# Substitutions in an antibody Fv against a DUF3006 protein

The target is a DUF3006 domain-containing protein from Eubacteriales.

Target sequence: MNFTLHDDYIVIVTLPTDSKQIEMGIHQKNGSFATWEVADGNYQQTHYFSDRDSATEDLCSRTLDELRLKKQVQKKEQERGR

Starting Fv, numbered sequentially along each chain: VH: QVQLVQSGAEVKKPGSSVKVSCKASGGTLKYYTVSWVRQAPGQGLEYLGEVFVFFDVANYNKKFKGRVTITADKSTSTAYMELSSLRSEDTAVYYCARKASFPDLGLPDEEYWGQGTMVTVSS VL: DVVMTQSPLSLPVTLGQPASISCRSSQSLVDEPGNTALNWFQQRPGQSPRRLIYKASNLDSGVPDRFSGSGSGTDFTLKISRVEAEDVGVYYCMQDVGLIDTFGQGTKLEIK

Backbone model:
């Protein structure tokens, strides 16, 4: 199995949203974790963690925030289109 | 008790290749990193590279310009280091070491070293 | 590459007395999660290296508590509170903050 590398991290989880991907990686040297956002090939908002559970919570929280924002935008557009 | 047992001493001619094995007994390599370090006679320690076995991701010291290949076989608990285009300055004792690099599994932070393999390069 | 500089390179010590070895790095050894990626190794005559200290100050399993590590950033020290005969050998600091490990030159400890 081939894994993608980013900034010395092995990408182990990718959660897509419409506007960006939220990813989690494990450092190939020290085994620590990081999360970040990827949009149009740009990586941003990197968070670092010593343990997987904290990184997983952050990954899920950021993904949920994107989904909730999408629902809010869609609701407002439906109200305008009346 | 975990032991890393390396293959025996080798005498090689310049320009040839050597492949040193490192077998874990009493343990596994699957959830660990295996690193390779060498020591020329009377000299200090020099890092060659390593493989994060679970992910099969290797990392090499650029000094060796692609002459080093590090692999592992999870099923036989054996890691390998191959050094190509041998030169007289590659004469050294080559060590493998098993390192904890997967903290999520709660594995002890323990480090084991092989006994070393003497590689002599001479014409 | 991160350069690791040890001093002294030769350390004769009277049995039962303290010993101190210094290691300096050319850059900070603090990694992404905030650990200090500095290790100390012992190599007894004719033996493989053995890790003594990891993350600057954590004693490895089975290492006597007369060994201790301290320091931060770029300056580090290995101390032996009372040198014993079995402590003869060469001591190396090593950084693994990045992908390429580098070792200090080694400090040869001898009983005088």
């Amino acid at each position: 199995m081939n894994f993608t590398l980013h900034d010395d991290y092995i990408v182990i989880v990718t959660l897509p949203t419409d506007s960006k991907q939220i990813e989690m990686g494990i450092h190939q040297k020290n085994g620590s974790f990081a999360t970040w956002e990827v949009a149009d090939g740009n990586y941003q908002q990197t968070h670092y963690f010593s343990d997987r559970d904290s990184a997983t919570e952050d990954l899920c929280s950021r993904t949920l925030d994107e989904l909730r924002l999408k629902k809010q935008v869609q609701k407002k557009e439906q109200e305008r289109g009346r | 008790q975990v032991q890393l047992v390396q293959s025996g001493a080798e005498v090689k001619k310049p320009g040839s290749s050597v492949k040193v094995s490192c077998k874990a007994s009493g343990g596994t390599l699957k959830y660990y990193t295996v690193s390779w370090v060498r020591q020329a006679p009377g000299q200090g320690l020099e890092y060659l590279g390593e493989v994060f076995v679970f992910f099969d991701v290797a990392n090499y010291n650029k000094k060796f310009k692609g002459r080093v290949t590090i692999t592992a076989d999870k099923s036989t608990s054996t890691a390998y280091m191959e050094l190509s285009s041998l030169r007289s300055e590659d004469t050294a004792v080559y060590y493998c070491a098993r390192k904890a690099s997967f903290p999520d599994l709660g594995l002890p932070d323990e480090e084991y070293w092989g006994q070393g393999t003497m590689v002599t390069v001479s014409s | 590459d991160v350069v690791m500089t040890q001093s002294p390179l030769s350390l004769p010590v009277t049995l039962g007395q303290p010993a101190s070895i210094s290691c300096r790095s050319s850059q900070s050894l603090v990694d992404e999660p905030g650990n200090t990626a500095l290790n100390w190794f012992q190599q007894r005559p004719g033996q493989s290296p053995r890790r003594l200290i990891y993350k600057a100050s954590n004693l490895d399993s089975g290492v006597p508590d007369r060994f201790s590590g301290s320091g931060s950033g770029t300056d580090f020290t290995l101390k032996i509170s009372r040198v014993e005969a079995e402590d003869v050998g060469v001591y190396y600091c090593m950084q693994d903050v990045g992908l390429i490990d580098t070792f200090g030159q080694g400090t040869k400890l001898e009983i005088k």

All structures and binding outcomes here are computational predictions, and none has been measured.

## Light-chain G98Y

Tyrosine replaces light-chain Gly98, a CDR-L3 residue that only grazes target Lys29. Upon this substitution, the complex is predicted to form far less readily. The mutant cannot be placed reliably on the target, possibly because the loop has no room for a large ring. The starting Fv remains the parent sequence.

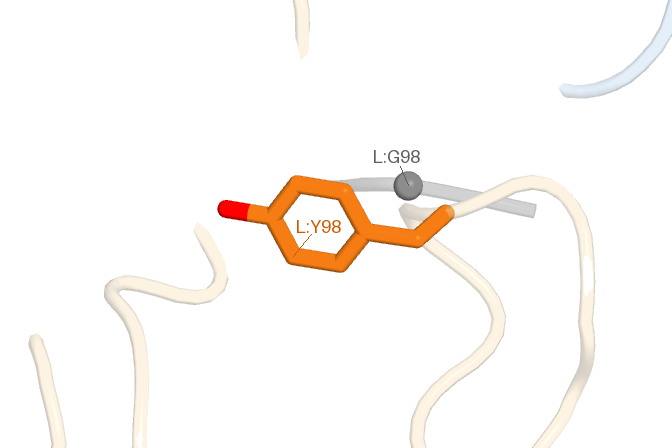
Light-chain G98Y, with no target residue near enough to draw; close-ups show the old side chain in gray, the new one in orange and target residues in blue. Here and below, any dashes link polar atoms that lie close in one sampled model; the text goes by what most predictions agree on, which may be fewer bonds.

## Heavy-chain F52I

Heavy-chain Phe52 in CDR-H2, which rests against target Ile10 and Gln28, becomes isoleucine. For this mutant, predicted affinity rises relative to the parent sequence.

Ile52 keeps only the Gln28 contact, while heavy-chain Val57 loses its own contact with Gln28. Hydrogen bonds appear from heavy-chain Asn59 to target Gln28 and from light-chain Glu32 to target His27, although Glu32 also comes near the like charge of target Asp8. The smaller side chain may let these polar partners settle closer together. F52I is carried forward.

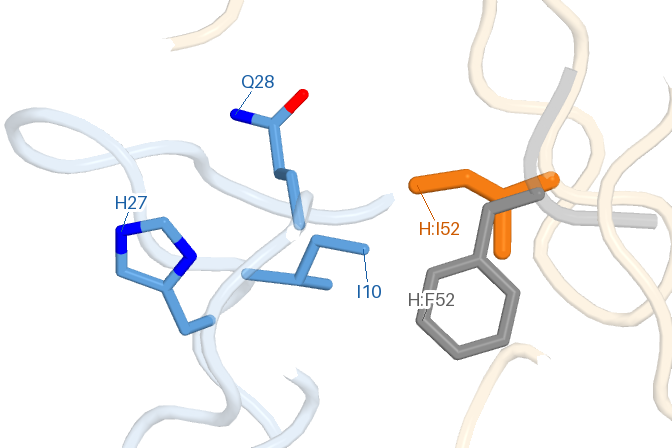
Heavy-chain F52I with target Ile10, His27 and Gln28.

## Light-chain E32Y

Tyrosine replaces light-chain Glu32 in CDR-L1. The glutamate hydrogen-bonds to target His27 and Asn30, lies against Tyr48 and sits near Asp8. The mutant should bind far less avidly than the parent sequence, according to the prediction. No dependable binding arrangement emerges, which suggests that the rigid ring is too bulky for this site.

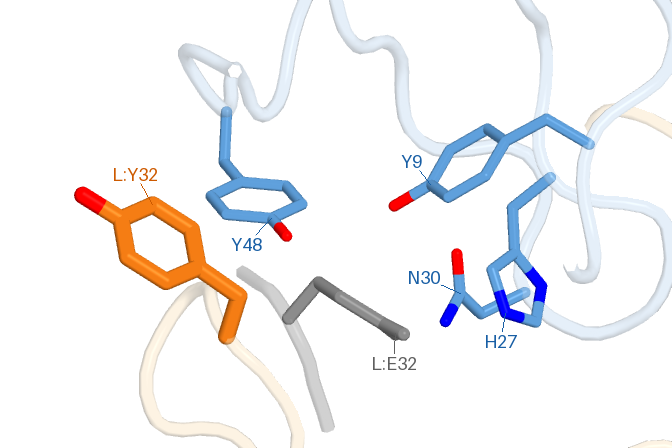
Light-chain E32Y overlaid on the parent pose, with target Tyr9, His27, Asn30 and Tyr48.

## Light-chain L99T

Light-chain Leu99 in CDR-L3 becomes threonine. The leucine lies against target Asp8 and Gln28 and makes a backbone hydrogen bond to Lys29. Upon L99T, the complex is expected to form less readily.

Thr99 only skims those residues, probably because it is too short to fill the leucine's space. Heavy-chain Phe102 gains contact with target Gly31, but heavy-chain Asp104 slips off target Phe33 and light-chain Glu32 off target Tyr48.

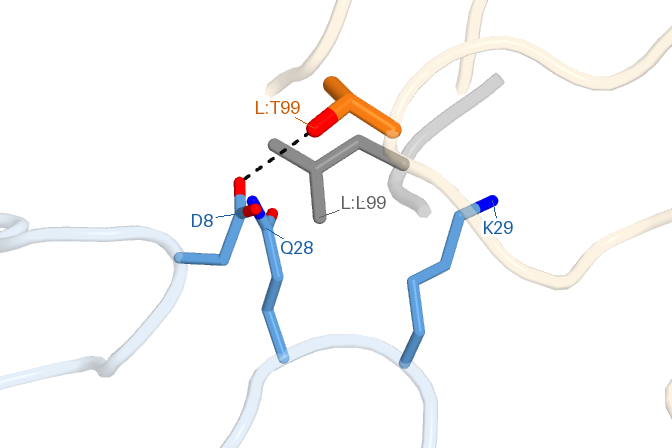
Light-chain L99T with target Asp8, Gln28 and Lys29.

## Light-chain E32I

Isoleucine at light-chain position 32 removes the carboxylate that bonds to target His27 and Asn30 and lies near Asp8. For this mutant, computed affinity stays about level with the parent sequence.

Ile32 retains the contact with target Tyr48. Losing the hydrogen bonds may be offset by relief of the repulsion from Asp8. The parent sequence keeps Glu32.

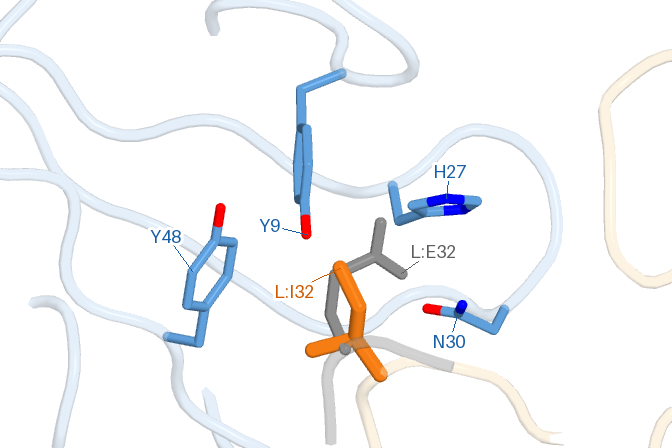
Light-chain E32I with target Tyr9, His27, Asn30 and Tyr48.

## Light-chain E32D

Aspartate keeps the charge of light-chain Glu32 but shortens its reach toward target His27 and Asn30. The mutant is predicted to bind much as the parent sequence does.

Asp32 hydrogen-bonds to target Tyr9 instead and still leans on Tyr48. Glutamate, isoleucine and aspartate all share that Tyr48 contact, so fitting beside the ring appears to matter more than any particular hydrogen bond. The substitution is not kept.

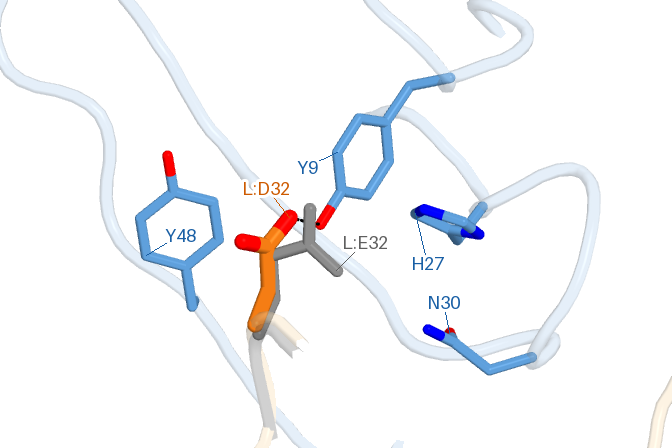
Light-chain E32D with target Tyr9, His27, Asn30 and Tyr48.

## Light-chain L99K

Lysine puts a long, positively charged side chain where light-chain Leu99 meets target Asp8, Gln28 and Lys29. Upon L99K, the modelled complex forms less readily.

Lys99 makes only marginal contact and forms no salt bridge with Asp8. Neither lysine nor threonine reproduces the leucine's fit, suggesting that this spot prefers a branched hydrophobic group despite its polar neighbours.

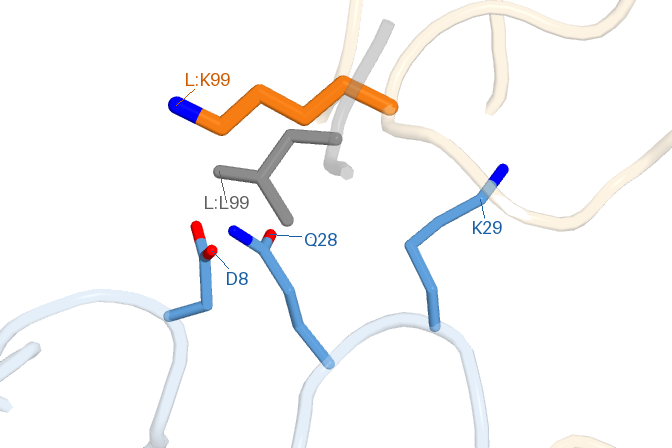
Light-chain L99K with target Asp8, Gln28 and Lys29.

## Heavy-chain F55V

Heavy-chain Phe55 in CDR-H2, whose ring covers a hydrophobic patch of target Phe3, Ile10, Ile12 and Ile26, becomes valine. For this mutant, predicted affinity falls relative to the parent sequence.

Val55 reaches only Phe3, and heavy-chain Val57 also loses target Ile10. The short side chain likely leaves the isoleucines on the target's strands poorly buried.

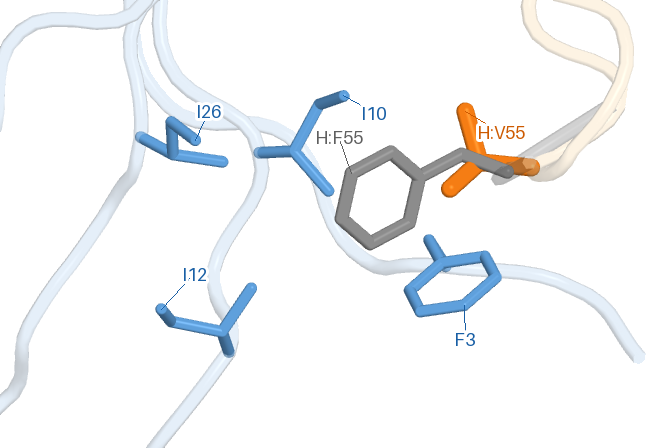
Heavy-chain F55V with target Phe3, Ile10, Ile12 and Ile26.

## Light-chain V97L

Leucine replaces light-chain Val97, a CDR-L3 residue in glancing contact with target His27. The mutant is expected to bind less avidly than the parent sequence.

Leu97 merely brushes target His27 and Lys29, so its own contacts do not explain the result. The effect may be indirect, since light-chain Glu32 loses its hydrogen bond to His27 and heavy-chain Asp104 loses target Phe33.

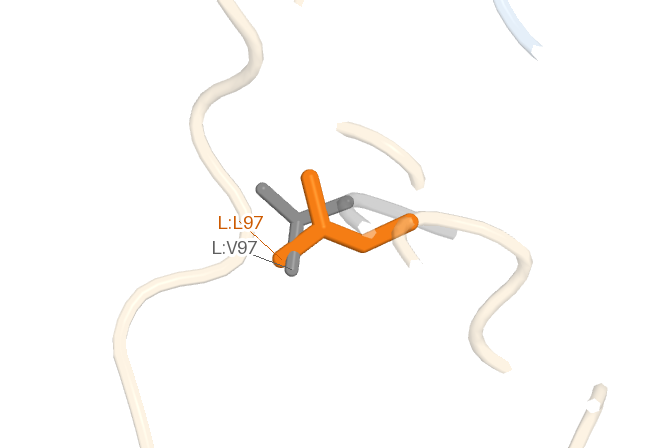
Light-chain V97L, with no target residue close enough to draw.

## Light-chain G98W

Tryptophan replaces light-chain Gly98, which in the parent sequence lies just within reach of target Asp8 and Lys29. Upon G98W, the complex is predicted to form far less readily. As with tyrosine, no trustworthy placement results. A large aromatic group here probably crowds the interface or distorts the loop that presents light-chain Leu99.

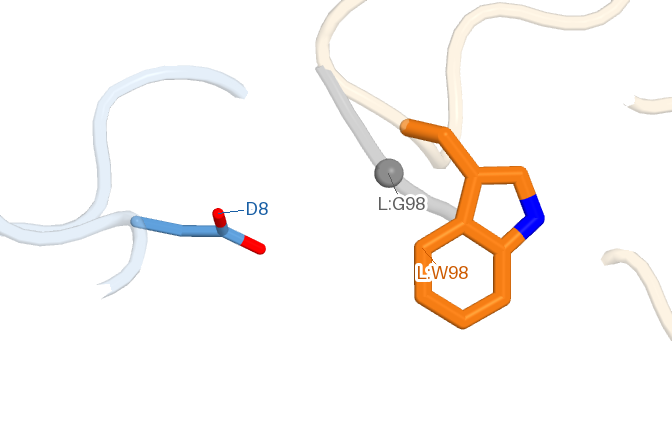
Light-chain G98W with target Asp8.

## Heavy-chain V57W

Heavy-chain Val57 in CDR-H2, which sits against target Ile10, becomes tryptophan. For this mutant, computed affinity falls steeply relative to the parent sequence. Its position on the target is too uncertain to assign contacts. The indole may be too large for the space beside Ile10, holding CDR-H2 away from the hydrophobic patch.

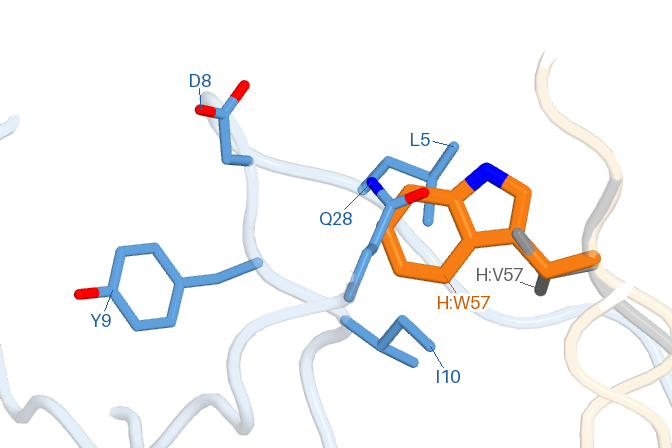
Heavy-chain V57W overlaid on the parent pose, with target Leu5, Asp8, Tyr9, Ile10 and Gln28.

## Light-chain D96E

Glutamate adds a methylene group to light-chain Asp96, a CDR-L3 residue in contact with target Lys29. By prediction, the mutant should bind about as well as the parent sequence. Glu96 preserves both the contact and the negative charge, which likely explains the tolerance. Asp96 stays.

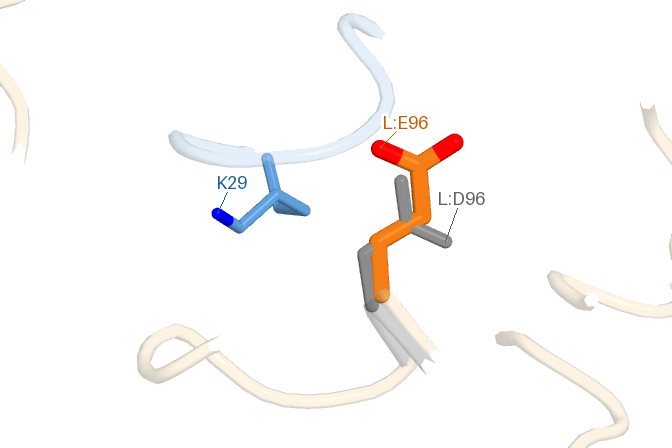
Light-chain D96E with target Lys29.

## Heavy-chain F55L

Leucine replaces heavy-chain Phe55, setting an aliphatic side chain where the ring meets target Phe3, Ile10, Ile12 and Ile26. Upon F55L, the complex is expected to form far less readily.

No reliable bound structure is obtained. Together with valine, this suggests that the patch needs a broad aromatic surface and that hydrophobicity alone is insufficient. The contacts do not explain why leucine fares worse than valine.

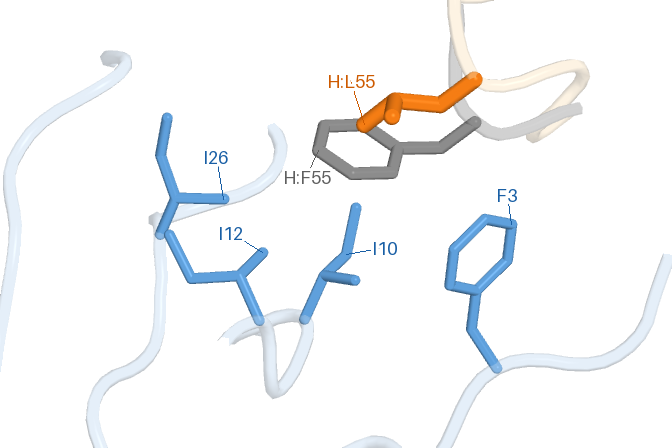
Heavy-chain F55L with target Phe3, Ile10, Ile12 and Ile26.

## Light-chain D101T

Light-chain Asp101 in CDR-L3, which forms a salt bridge with target Lys29, becomes neutral threonine. For this mutant, predicted affinity stays roughly level.

Thr101 hydrogen-bonds to the same lysine. A polar partner seems sufficient here, perhaps because heavy-chain Glu50 still supplies a countercharge. The parent sequence retains Asp101.

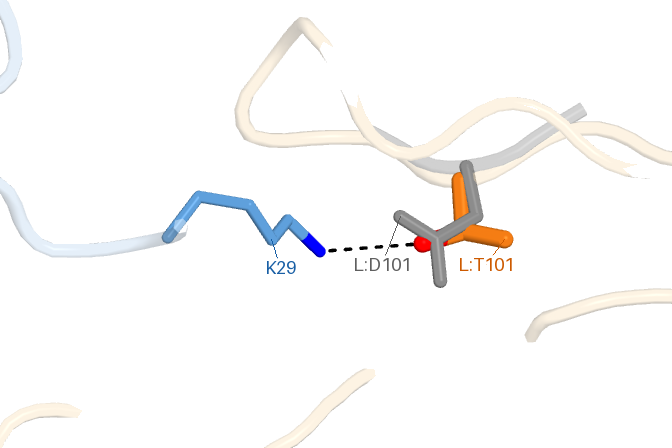
Light-chain D101T with target Lys29.

## Heavy-chain S101V

Valine replaces heavy-chain Ser101, a CDR-H3 residue that scarcely reaches target Gly31. The mutant is predicted to bind more avidly than the parent sequence.

Val101 forms a hydrogen bond with Gly31, backbone to backbone. Heavy-chain Phe102 also settles against Gly31, and heavy-chain Glu50 closes on target Lys29 as light-chain Asp96 loses that contact. Valine's side chain cannot hydrogen-bond, so its beta-branching may help by favoring a backbone shape that lines up with the target. S101V joins F52I in the parent sequence.

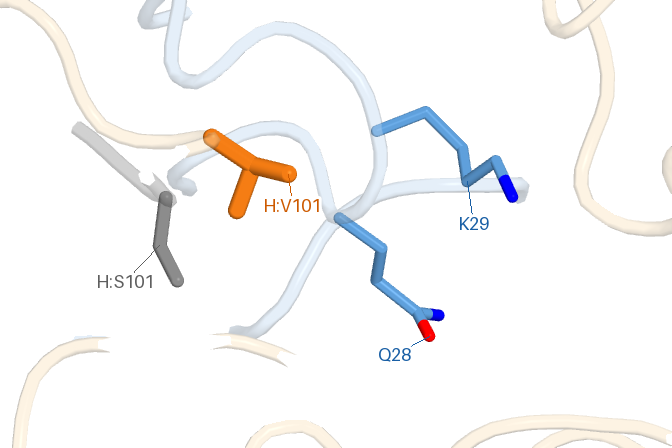
Heavy-chain S101V with target Gln28 and Lys29.

## Light-chain G98S

Serine adds a small polar side chain at light-chain Gly98, on the fringe of target Lys29. Upon G98S, the modelled complex forms about as readily as before.

Ser98 remains just as peripheral. Glycine itself therefore seems dispensable, and bulk is the likelier problem with tyrosine and tryptophan. The substitution is not carried forward.

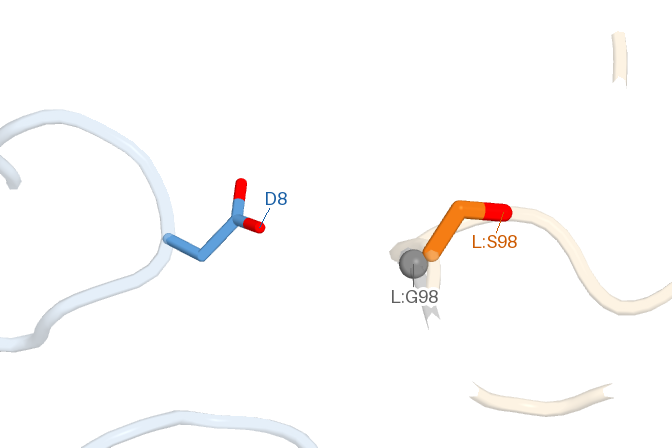
Light-chain G98S with target Asp8.

## Heavy-chain E50I

Isoleucine replaces heavy-chain Glu50 in CDR-H2, which lies along target Lys29 and forms a salt bridge with it. For this mutant, predicted affinity drops far below that of the parent sequence. The bound geometry is left unresolved. A plausible cause is the cost of burying the lysine's charge against a nonpolar group in place of a carboxylate.

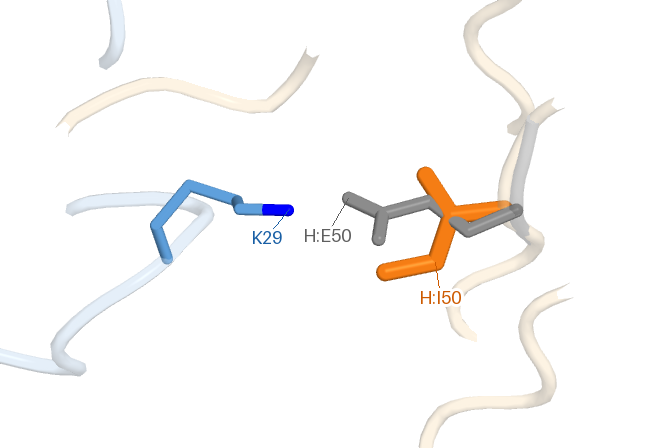
Heavy-chain E50I overlaid on the parent pose, with target Lys29.

## Light-chain P33I

Light-chain Pro33 in CDR-L1, which touches target Asn30 and Ser32, becomes isoleucine. The mutant is expected to bind more avidly than the parent sequence.

Ile33 keeps Ser32 and trades Asn30 for target Ser50, while light-chain Asp31 gains a hydrogen bond to Asn30. Removing the proline ring may let the loop adjust as the longer side chain reaches new surface. P33I is carried forward.

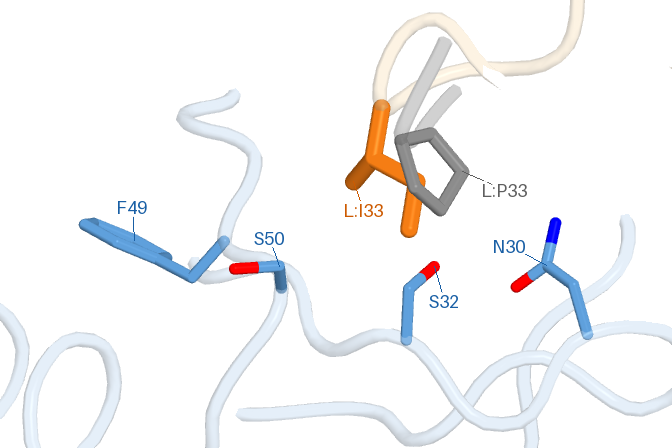
Light-chain P33I with target Asn30, Ser32, Phe49 and Ser50.

## Heavy-chain F52I + S101V with light-chain P33I

The best design in the series combines these substitutions and is predicted to bind far better than the starting Fv, with a confidently modelled interface.

Final sequence: VH: QVQLVQSGAEVKKPGSSVKVSCKASGGTLKYYTVSWVRQAPGQGLEYLGEVIVFFDVANYNKKFKGRVTITADKSTSTAYMELSSLRSEDTAVYYCARKAVFPDLGLPDEEYWGQGTMVTVSS VL: DVVMTQSPLSLPVTLGQPASISCRSSQSLVDEIGNTALNWFQQRPGQSPRRLIYKASNLDSGVPDRFSGSGSGTDFTLKISRVEAEDVGVYYCMQDVGLIDTFGQGTKLEIK

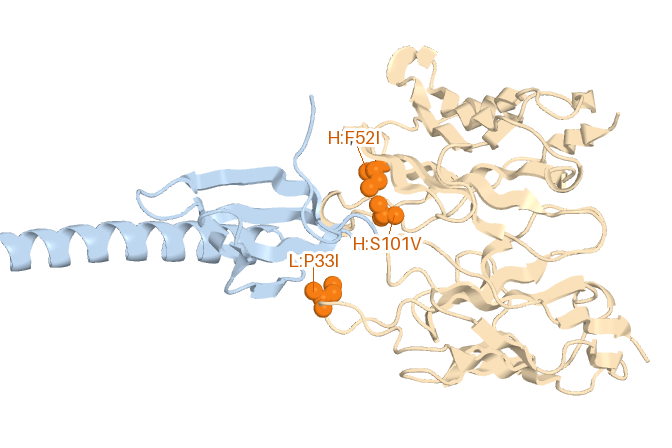
The whole final complex, with the target in pale blue, the binder in pale orange and the side chains that differ from the start as orange spheres.

## What this target wants from a binder

The predictions favor an aromatic ring over the target's hydrophobic patch and an acid against its Lys29. Heavy-chain Phe55 covers target Phe3, Ile10, Ile12 and Ile26, with compact aliphatic neighbours at heavy-chain positions 52 and 57. Heavy-chain Glu50 pairs with Lys29, assisted by either an acid or a neutral hydrogen-bonding group at light-chain position 101.

Along the target stretch from Gln28 to Ser32, the predictions favor branched hydrophobic residues: light-chain Leu99, heavy-chain Val101 and light-chain Ile33. The latter two, like heavy-chain Ile52, come with new hydrogen bonds made by the backbone or by other residues, so their value may lie partly in positioning the loops. Light-chain position 32 accepts an acidic or aliphatic side chain of moderate size beside target Tyr48.

The predictions disfavor large aromatics at light-chain positions 32 and 98 and at heavy-chain position 57, leucine at light-chain position 97, and threonine or lysine at light-chain position 99. They also argue against exchanging heavy-chain Phe55 or Glu50 for an aliphatic residue.